A phenylalanine sits in a loop at one end of the binding site on this target, a fibronectin type III domain-containing protein from Ignavibacteriota. The rest of the site runs mostly along strands, which a 64-residue minibinder meets with a strand and a helix. All structures and binding changes here are computed predictions, not observations.

Target sequence: MSTIPAYMQLRRSPRTLLLIVLLLPISCSVNPFDQNQVPVIGIQQEGELMINWTPGGARDVRVLKGRVDPKDSKQTRPPSQNVMWSIGMQEKPVSSPVTYGEKQEGTWSSEAKPLVSGETYTVYVLRDDPKGSGDGFTNTRNVYEAVAVFVMR

Starting binder: MIEFEFRLRSYDDDGEETEYIVTITWDEETGLATVKIDRDDPDPEIRKIVRRLAERVREQQASQ

Co-folded model of the target and the binder:
């Protein structure tokens, strides 16, 4: 169903519909999904595991045990035993890049568990919608997220 | 191999959302990306976005 529900359909007169549209010009604060805001993750393992992403800062970065199916939202929020490390925004977004186990001012992080060579892990990055939020009339916040699955060296 | 997964969305004239799951597999040794989209016959706009996304993956890995 569209964003203009039965309320607009109850006004069947063309003039009445036009009047309602004119009275609600700002209620359609469209915040379309911007594909350029989807995070693109980079992984480097020449020394310590380093994770980077673009664009912008992150609300949440997680290293998860195994392969995570992003279609199943319960897998991006697994039991704590499967979260090898996480770092998340408090006062400040998480800045890219991060080294595994790193702490950053204004963020919260878990204790980093040892990663095992040859095992598969998933990096999850969640950004927030830079344009979403504060008007209060609609839920306009988009979720920008991505995963990268890698084998630990 | 690094496997990336992205959720892309398109909206029709009624505001109805279509979600695409795009998997890009990056071969670190060759520098080649393989692309898979979970829907057959995505429209041209989505194909263009996916092509750009694959370029961003390559750029992101190379900047390391």
């Amino acid at each position: 169903m569209s964003t203009i529900p039965a309320y607009m359909q109850l006004r069947r007169s063309p003039r009445t519909l036009l009047l309602i549209v004119l009275l609600l010009p700002i209620s359609c604060s469209v915040n379309p999904f911007d594909q350029n805001q989807v995070p693109v993750i980079g992984i480097q393992q020449e020394g310590e595991l380093m994770i980077n992403w673009t664009p912008g800062g992150a609300r949440d970065v997680r290293v998860l045990k195994g392969r995570v199916d992003p279609k199943d939202s319960k897998q991006t929020r697994p039991p704590s035993q499967n979260v090898m490390w996480s770092i998340g925004m408090q006062e400040k977004p998480v800045s890219s890049p991060v080294t595994y186990g790193e702490k950053q001012e204004g963020t919260w992080s878990s204790e980093a568990k040892p990663l095992v060579s040859g095992e598969t892990y998933t990096v999850y990055v969640l950004r927030d919608d830079p344009k979403g939020s504060g008007d209060g009339f609609t839920n306009t916040r988009n979720v920008y997220e991505a995963v990268a699955v890698f084998v630990m060296r | 191999m690094i496997e990336f997964e992205f959720r892309l969305r398109s909206y029709d004239d009624d505001g109805e959302e279509t979600e695409y799951i795009v998997t890009i597999t990056w071969d670190e040794e060759t520098g080649l990306a393989t692309v898979k989209i979970d829907r057959d016959d995505p429209d041209p706009e989505i194909r263009k976005i996916v092509r750009r996304l694959a370029e961003r993956v390559r750029e992101q890995q190379a900047s390391q």

## Mutant 1

Is binding impaired by E5F/R7D/Y11I?

Result: Yes, it is predicted to be severely impaired, with no reliable pose. Originally, binder Glu5 lies against target Pro70 and Val147, Arg7 forms a salt bridge with target Glu145, and Tyr11 touches target Phe33. Asp7 may repel Glu145, though the swaps share the blame.

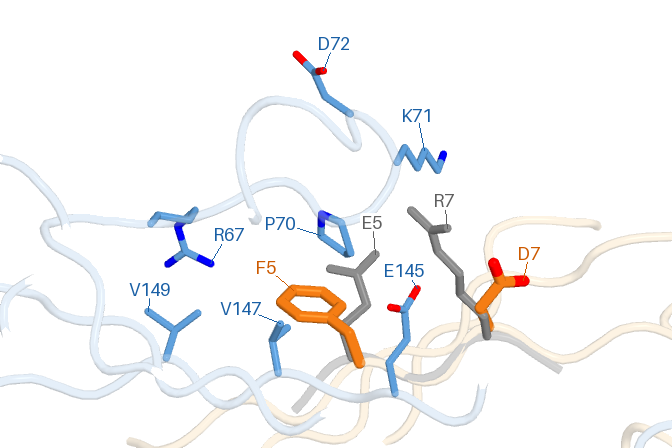
E5F and R7D near target Pro70, Glu145 and Val147, with old side chains gray, new ones orange and target residues blue. Dashes in these pictures mark polar contacts in a single prediction; a bond that most other predictions lack is treated as absent in the text.

## Mutant 2

Is R9D/Y11P/A54V expected to enhance or reduce affinity?

Result: It is expected to reduce it sharply, and no dependable complex emerges. Binder Arg9 and Tyr11 normally rest on target Phe33, while helix residue Ala54 makes no lasting contact. Proline, lacking a backbone NH, may also disturb the strand.

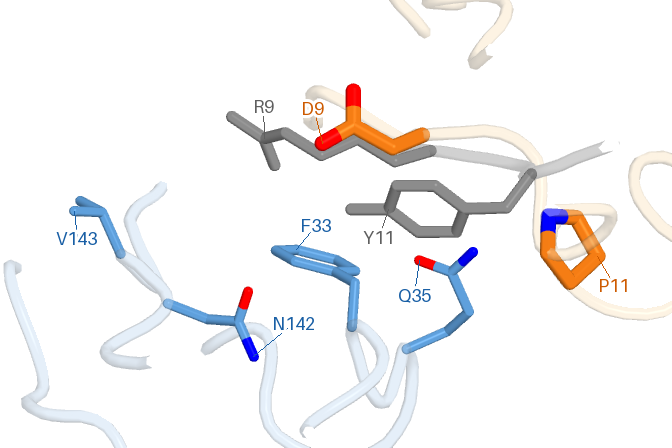
R9D and Y11P near target Phe33 and Gln35.

## Mutant 3

Suppose F4K/R9I/Q64I were introduced. What would happen to binding?

Result: It would probably weaken greatly, and the pose becomes uncertain. Binder Phe4 normally lies against target Ile41 and Ala148, an unlikely home for a charge. Arg9's contact with target Phe33 and terminal Gln64's hydrogen bond to target Asn52 are also at stake.

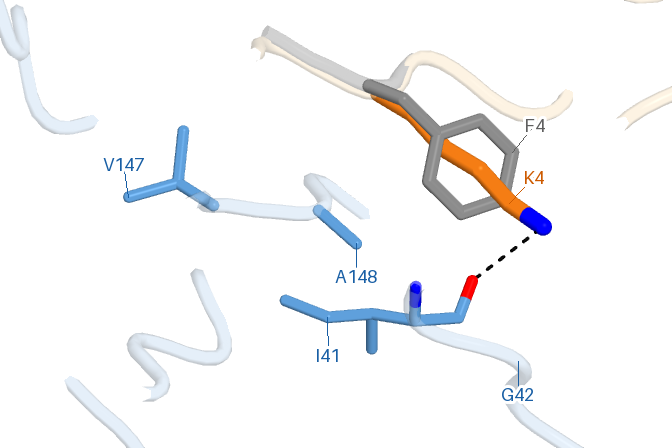
F4K beside target Ile41 and Ala148.

## Mutant 4

Any binding benefit from F4D?

Result: None. It is a large predicted liability, leaving no credible pose. This lone swap on the binder's first strand trades an aromatic ring for a small acid, suggesting that target Ile41 and Ala148 need hydrophobic cover.

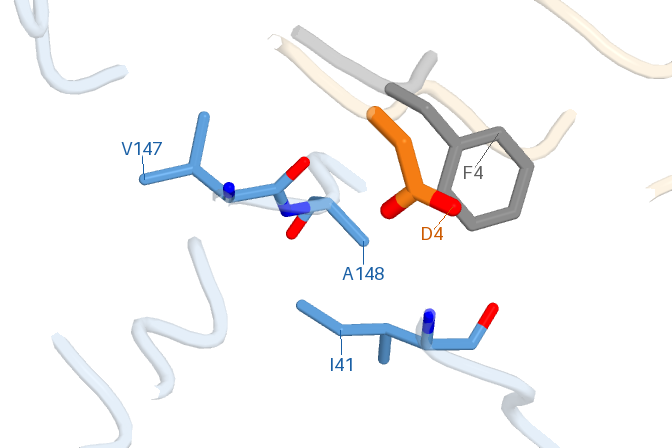
F4D beside target Ile41, Val147 and Ala148.

## Mutant 5

Does F4K/L8T/Y11F give the target a stronger partner?

Result: No, a much weaker one is predicted, with no settled placement. Charge again replaces binder Phe4, consistent with the previous mutant. However, Leu8, against target Gln35, and Tyr11, against target Phe33, change too.

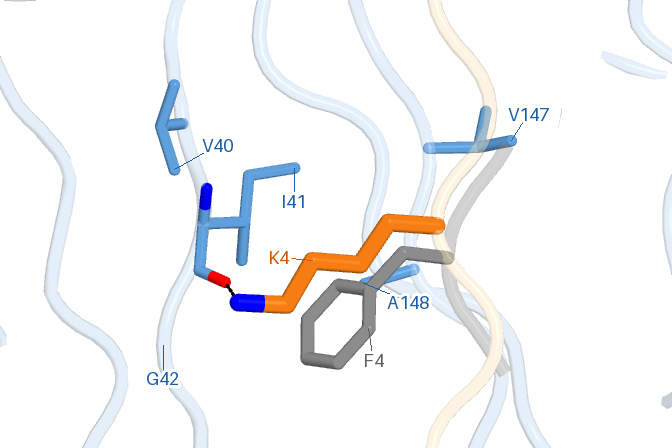
F4K among target Val40, Ile41 and Ala148.

## Mutant 6

What is the expected effect of E5K on binding?

Result: It is expected to enhance binding greatly, and this becomes the best design so far. Binder Glu5 sits close to target Asp69, so lysine probably relieves a repulsion. Lys5 keeps the contacts with target Pro70 and Val147, including backbone hydrogen bonding to the latter. Elsewhere, binder Gln60 gains packing against target Thr54, while binder Asp38 loses its salt bridge to target Lys71.

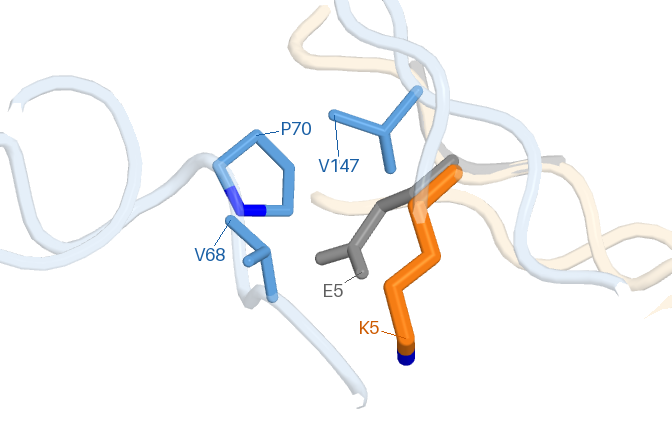
E5K near target Val68, Pro70 and Val147.

## Mutant 7

With Lys5 carried forward, does R9K/Y11P/Q60A impair binding?

Result: Yes, heavily in the prediction, which yields no trustworthy pose. Binder Gln60 reaches from the helix to hydrogen-bond with target Asn52 and Thr54, something a methyl side chain cannot do. Both binder residues on target Phe33 also change, so the cause stays open.

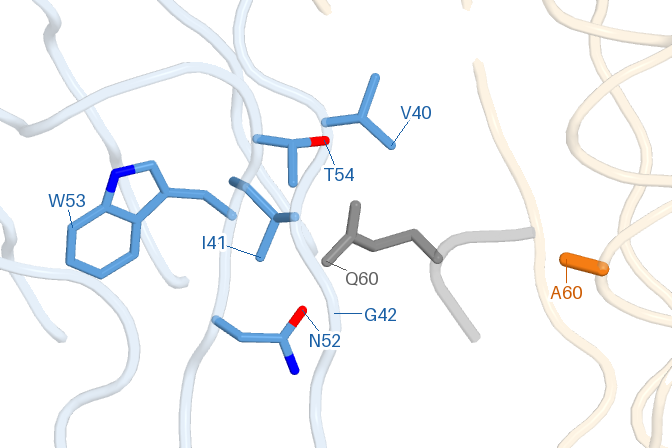
Q60A near target Val40, Asn52 and Thr54.

## Mutant 8

Should R9A raise or lower affinity?

Result: It is expected to lower it substantially. Binder Arg9 lies on target Phe33 and hydrogen-bonds through its backbone to target Gln35, whereas Ala9 holds neither. Binder Tyr11 also leaves Phe33, and Leu8 moving against the ring does not compensate. Alanine seems too small to secure this end of the strand.

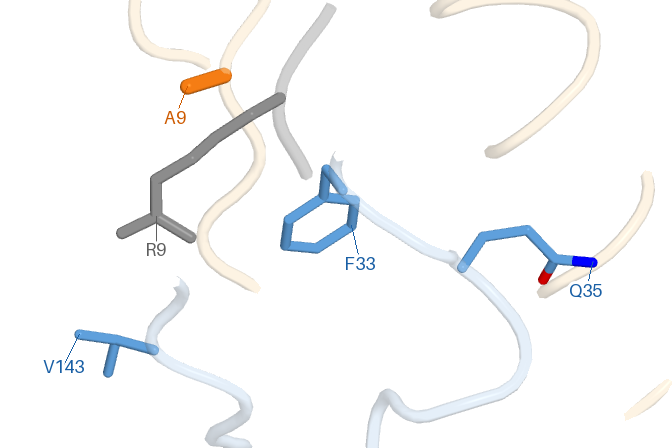
R9A near target Phe33, Gln35 and Val143.

## Mutant 9

If the binder carried I2F/R7L/R56H, how would binding respond?

Result: It would probably fall steeply, and the model cannot place the binder with confidence. Binder Ile2 normally touches target Ile43. Leu7 cannot reproduce the salt bridge to target Glu145, and His56 may be too short for arginine's hydrogen bonds to the backbone of target Val38 and Thr54. Any of these could matter.

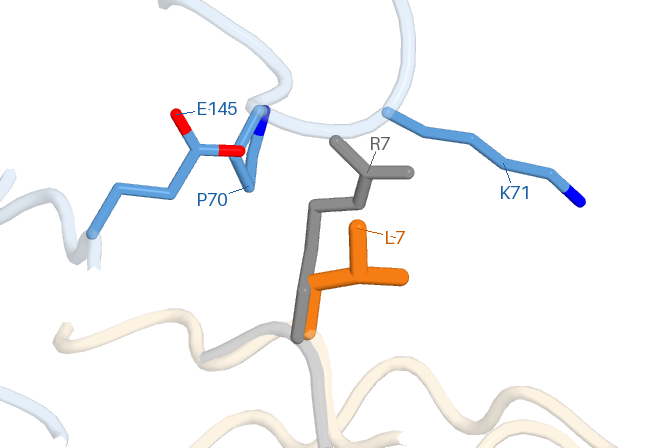
R7L near target Pro70, Lys71 and Glu145.

## Mutant 10

Does binding gain anything from I2V/Y11M/Q61V?

Result: No, the predicted cost is large. Binder Val2 loses target Ile43 and only grazes Val149, Met11 lets go of target Phe33, and Val61 gives up glutamine's faint contacts. Binder Phe4 also slips off target Ile41, suggesting a general loosening.

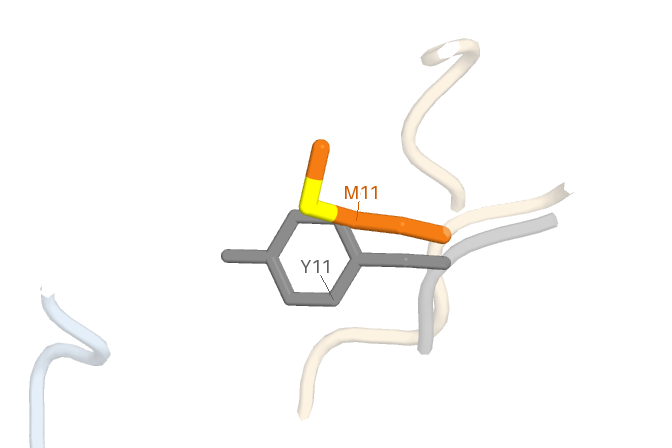
Close-up of Y11M, with no target residue near enough to draw.

## Mutant 11

Would R7K/R9V/Q61I make a stronger partner than the best design so far?

Result: No, a weaker one is predicted. Binder Lys7 preserves the salt bridge to target Glu145, and Val9 keeps target Phe33 and Gln35, but Ile61 finds no stable contact. The decline may reflect losses elsewhere: binder Ile2, Phe4 and Glu28 part from target Ile43, Ile41 and Arg153, respectively.

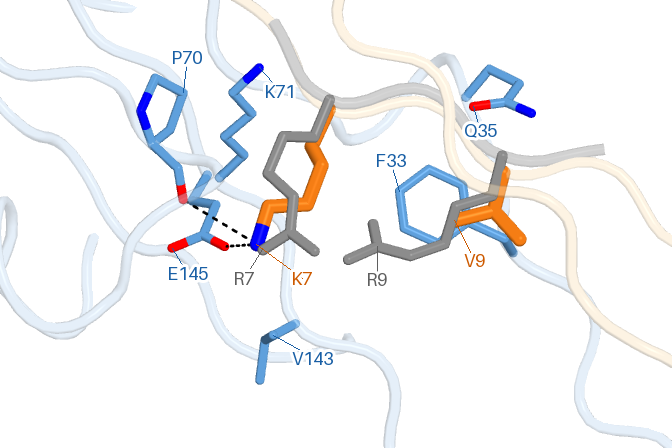
R7K and R9V near target Phe33, Gln35, Pro70 and Glu145.

## Mutant 12

How is F6A/I49V/Q61N expected to affect binding?

Result: It is expected to enhance binding, making this the best design so far. Where binder Gln61 only brushes the target, Asn61 hydrogen-bonds to the backbone of target Ile41 and Ile43 and lies against Gly42. Binder Val49 keeps target Gln35.

Binder Ala6 largely gives up phenylalanine's packing on target Val38, Val40 and Ala146. Binder Phe4 leaves target Ala148 and picks up Pro39, Val40 and Ala146, perhaps using the vacated space. No single swap can claim the gain.

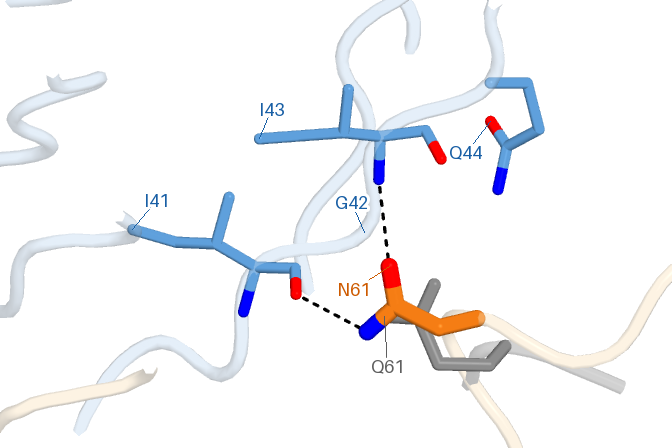
Q61N beside target Ile41, Gly42 and Ile43.

## Mutant 13

With those swaps retained, is binding impaired by R9F?

Result: No, it is predicted to be roughly preserved, and Arg9 stays. Binder Phe9 keeps both the packing on target Phe33 and the backbone hydrogen bond to target Gln35. Beside the alanine result, this suggests that bulk matters more here than positive charge.

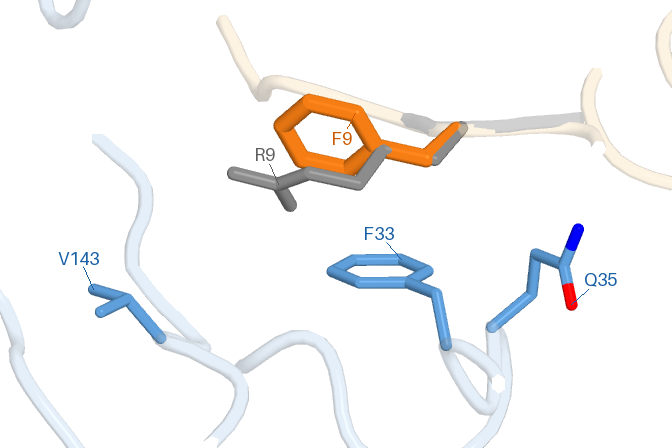
R9F near target Phe33 and Gln35.

## Mutant 14

Is F4H/K5Q/A54V likely to enhance or reduce affinity?

Result: It is expected to reduce it. Binder His4 keeps target Val40 and Ile41, adding a hydrogen bond to the latter's backbone, but loses Pro39 and Ala146. Neutral Gln5 lacks the salt bridge that Lys5 now makes with target Asp69. Either loss could contribute, while binder Val54 stays clear of the target.

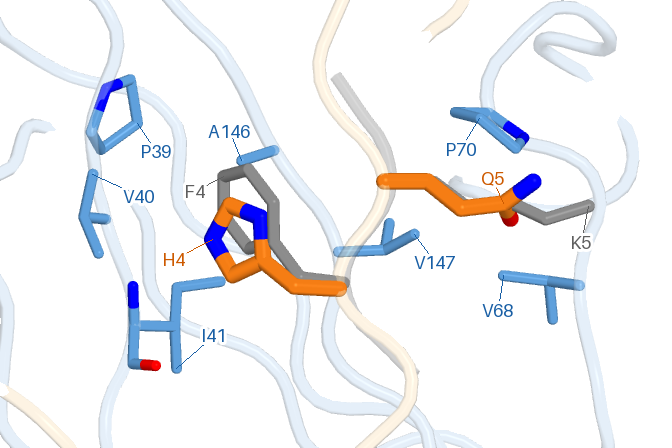
F4H and K5Q near target Val40, Ile41, Pro70 and Val147.

## Mutant 15

Suppose the binder took on K5F/S10L/Q60Y. What would binding do?

Result: It would probably weaken drastically, with no convincing pose. Binder Phe5 cannot pair with target Asp69, and Tyr60 may be too bulky for glutamine's place among target Val40, Asn52 and Thr54. Binder Ser10 only skims target Gln35 beforehand, though its swap cannot be excluded as a cause.

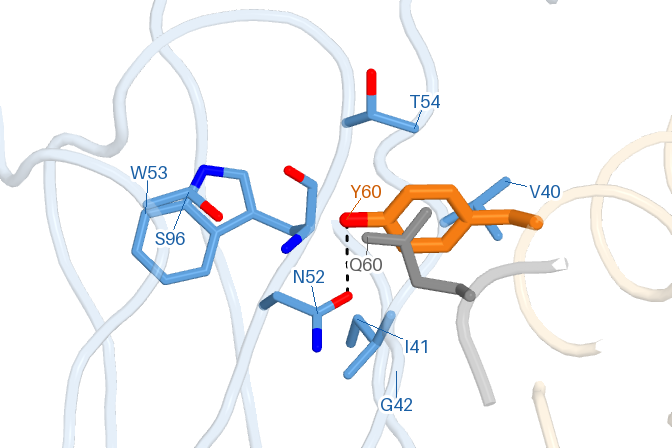
Q60Y among target Val40, Asn52 and Thr54.

## Mutant 16

Any benefit to binding from Y11F/R56N/Q60E?

Result: None, and the predicted penalty is large. Binder Phe11 loses tyrosine's hydrogen bond to the backbone of target Phe33 and most of its packing. Asn56 and Glu60 still touch target Val40, but Asn56 loses the hydrogen bonds to target Val38 and Thr54. Glu60 keeps target Gln44 and Asn52 while also losing Thr54. These polar losses plausibly add up.

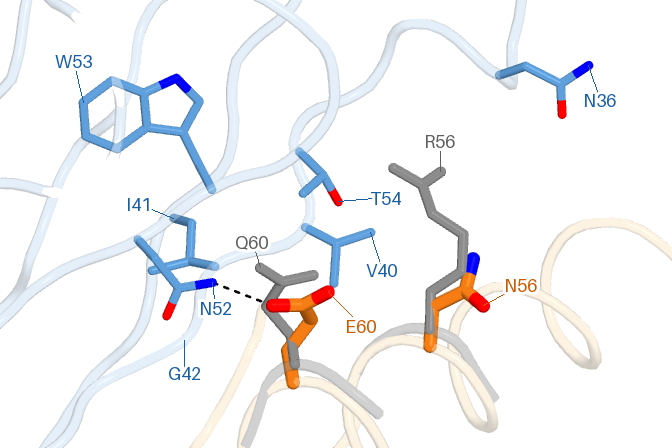
R56N and Q60E near target Val40, Asn52 and Thr54.

## Mutant 17

What effect is R56A expected to have on binding?

Result: It is expected to diminish binding greatly, leaving the pose unresolved. Binder Arg56 lies across target Val40 and hydrogen-bonds to the backbone of target Val38 and Thr54. Alanine offers neither the reach nor the donor groups, so this lone swap suggests that arginine anchors the helix.

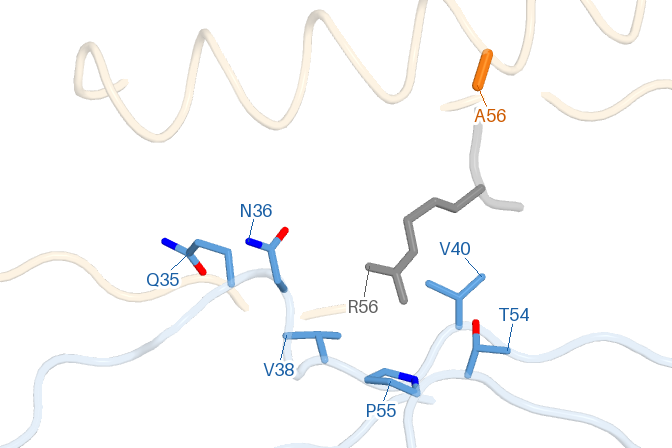
R56A near target Val38, Val40 and Thr54.

## What the target wants

The best design overall is mutant 12, carrying E5K/F6A/I49V/Q61N. It is predicted to bind far better than the starting binder, with a confidently modelled interface.

Final binder: MIEFKARLRSYDDDGEETEYIVTITWDEETGLATVKIDRDDPDPEIRKVVRRLAERVREQNASQ

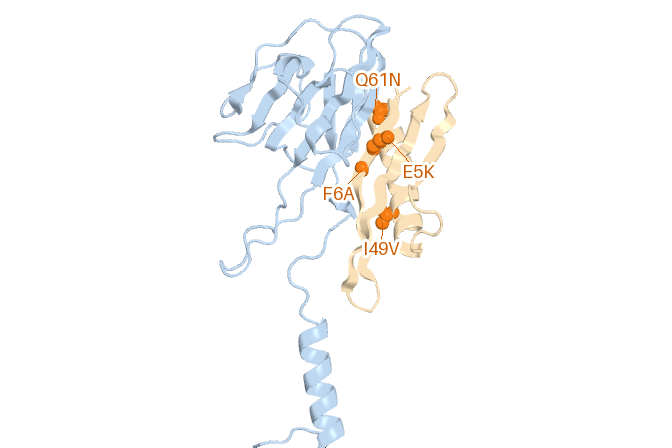
The final complex, with the target pale blue, the binder pale orange and side chains that differ from the start as orange spheres.

The predictions favor a binder strand that pairs with the target backbone at Val147 and Val149. Along it, they favor hydrophobic Phe4 over target Val40 and Ile41, Lys5 beside target Asp69, and a bulky residue at position 9, arginine or phenylalanine, on target Phe33. A positive residue at position 7 for target Glu145 and Tyr11 on Phe33 also look useful, although neither is tested alone.

On the binder helix, they favor side chains that donate hydrogen bonds: Arg56 to the backbone of target Val38 and Thr54 and, less certainly, Gln60 to target Asn52 and Thr54 and Asn61 to the backbone of target Ile41 and Ile43. Alanine at binder position 6 is accommodated in this setting.

The predictions argue against charge at binder position 4, an acid at position 5, and trimming position 9 or 56 to alanine.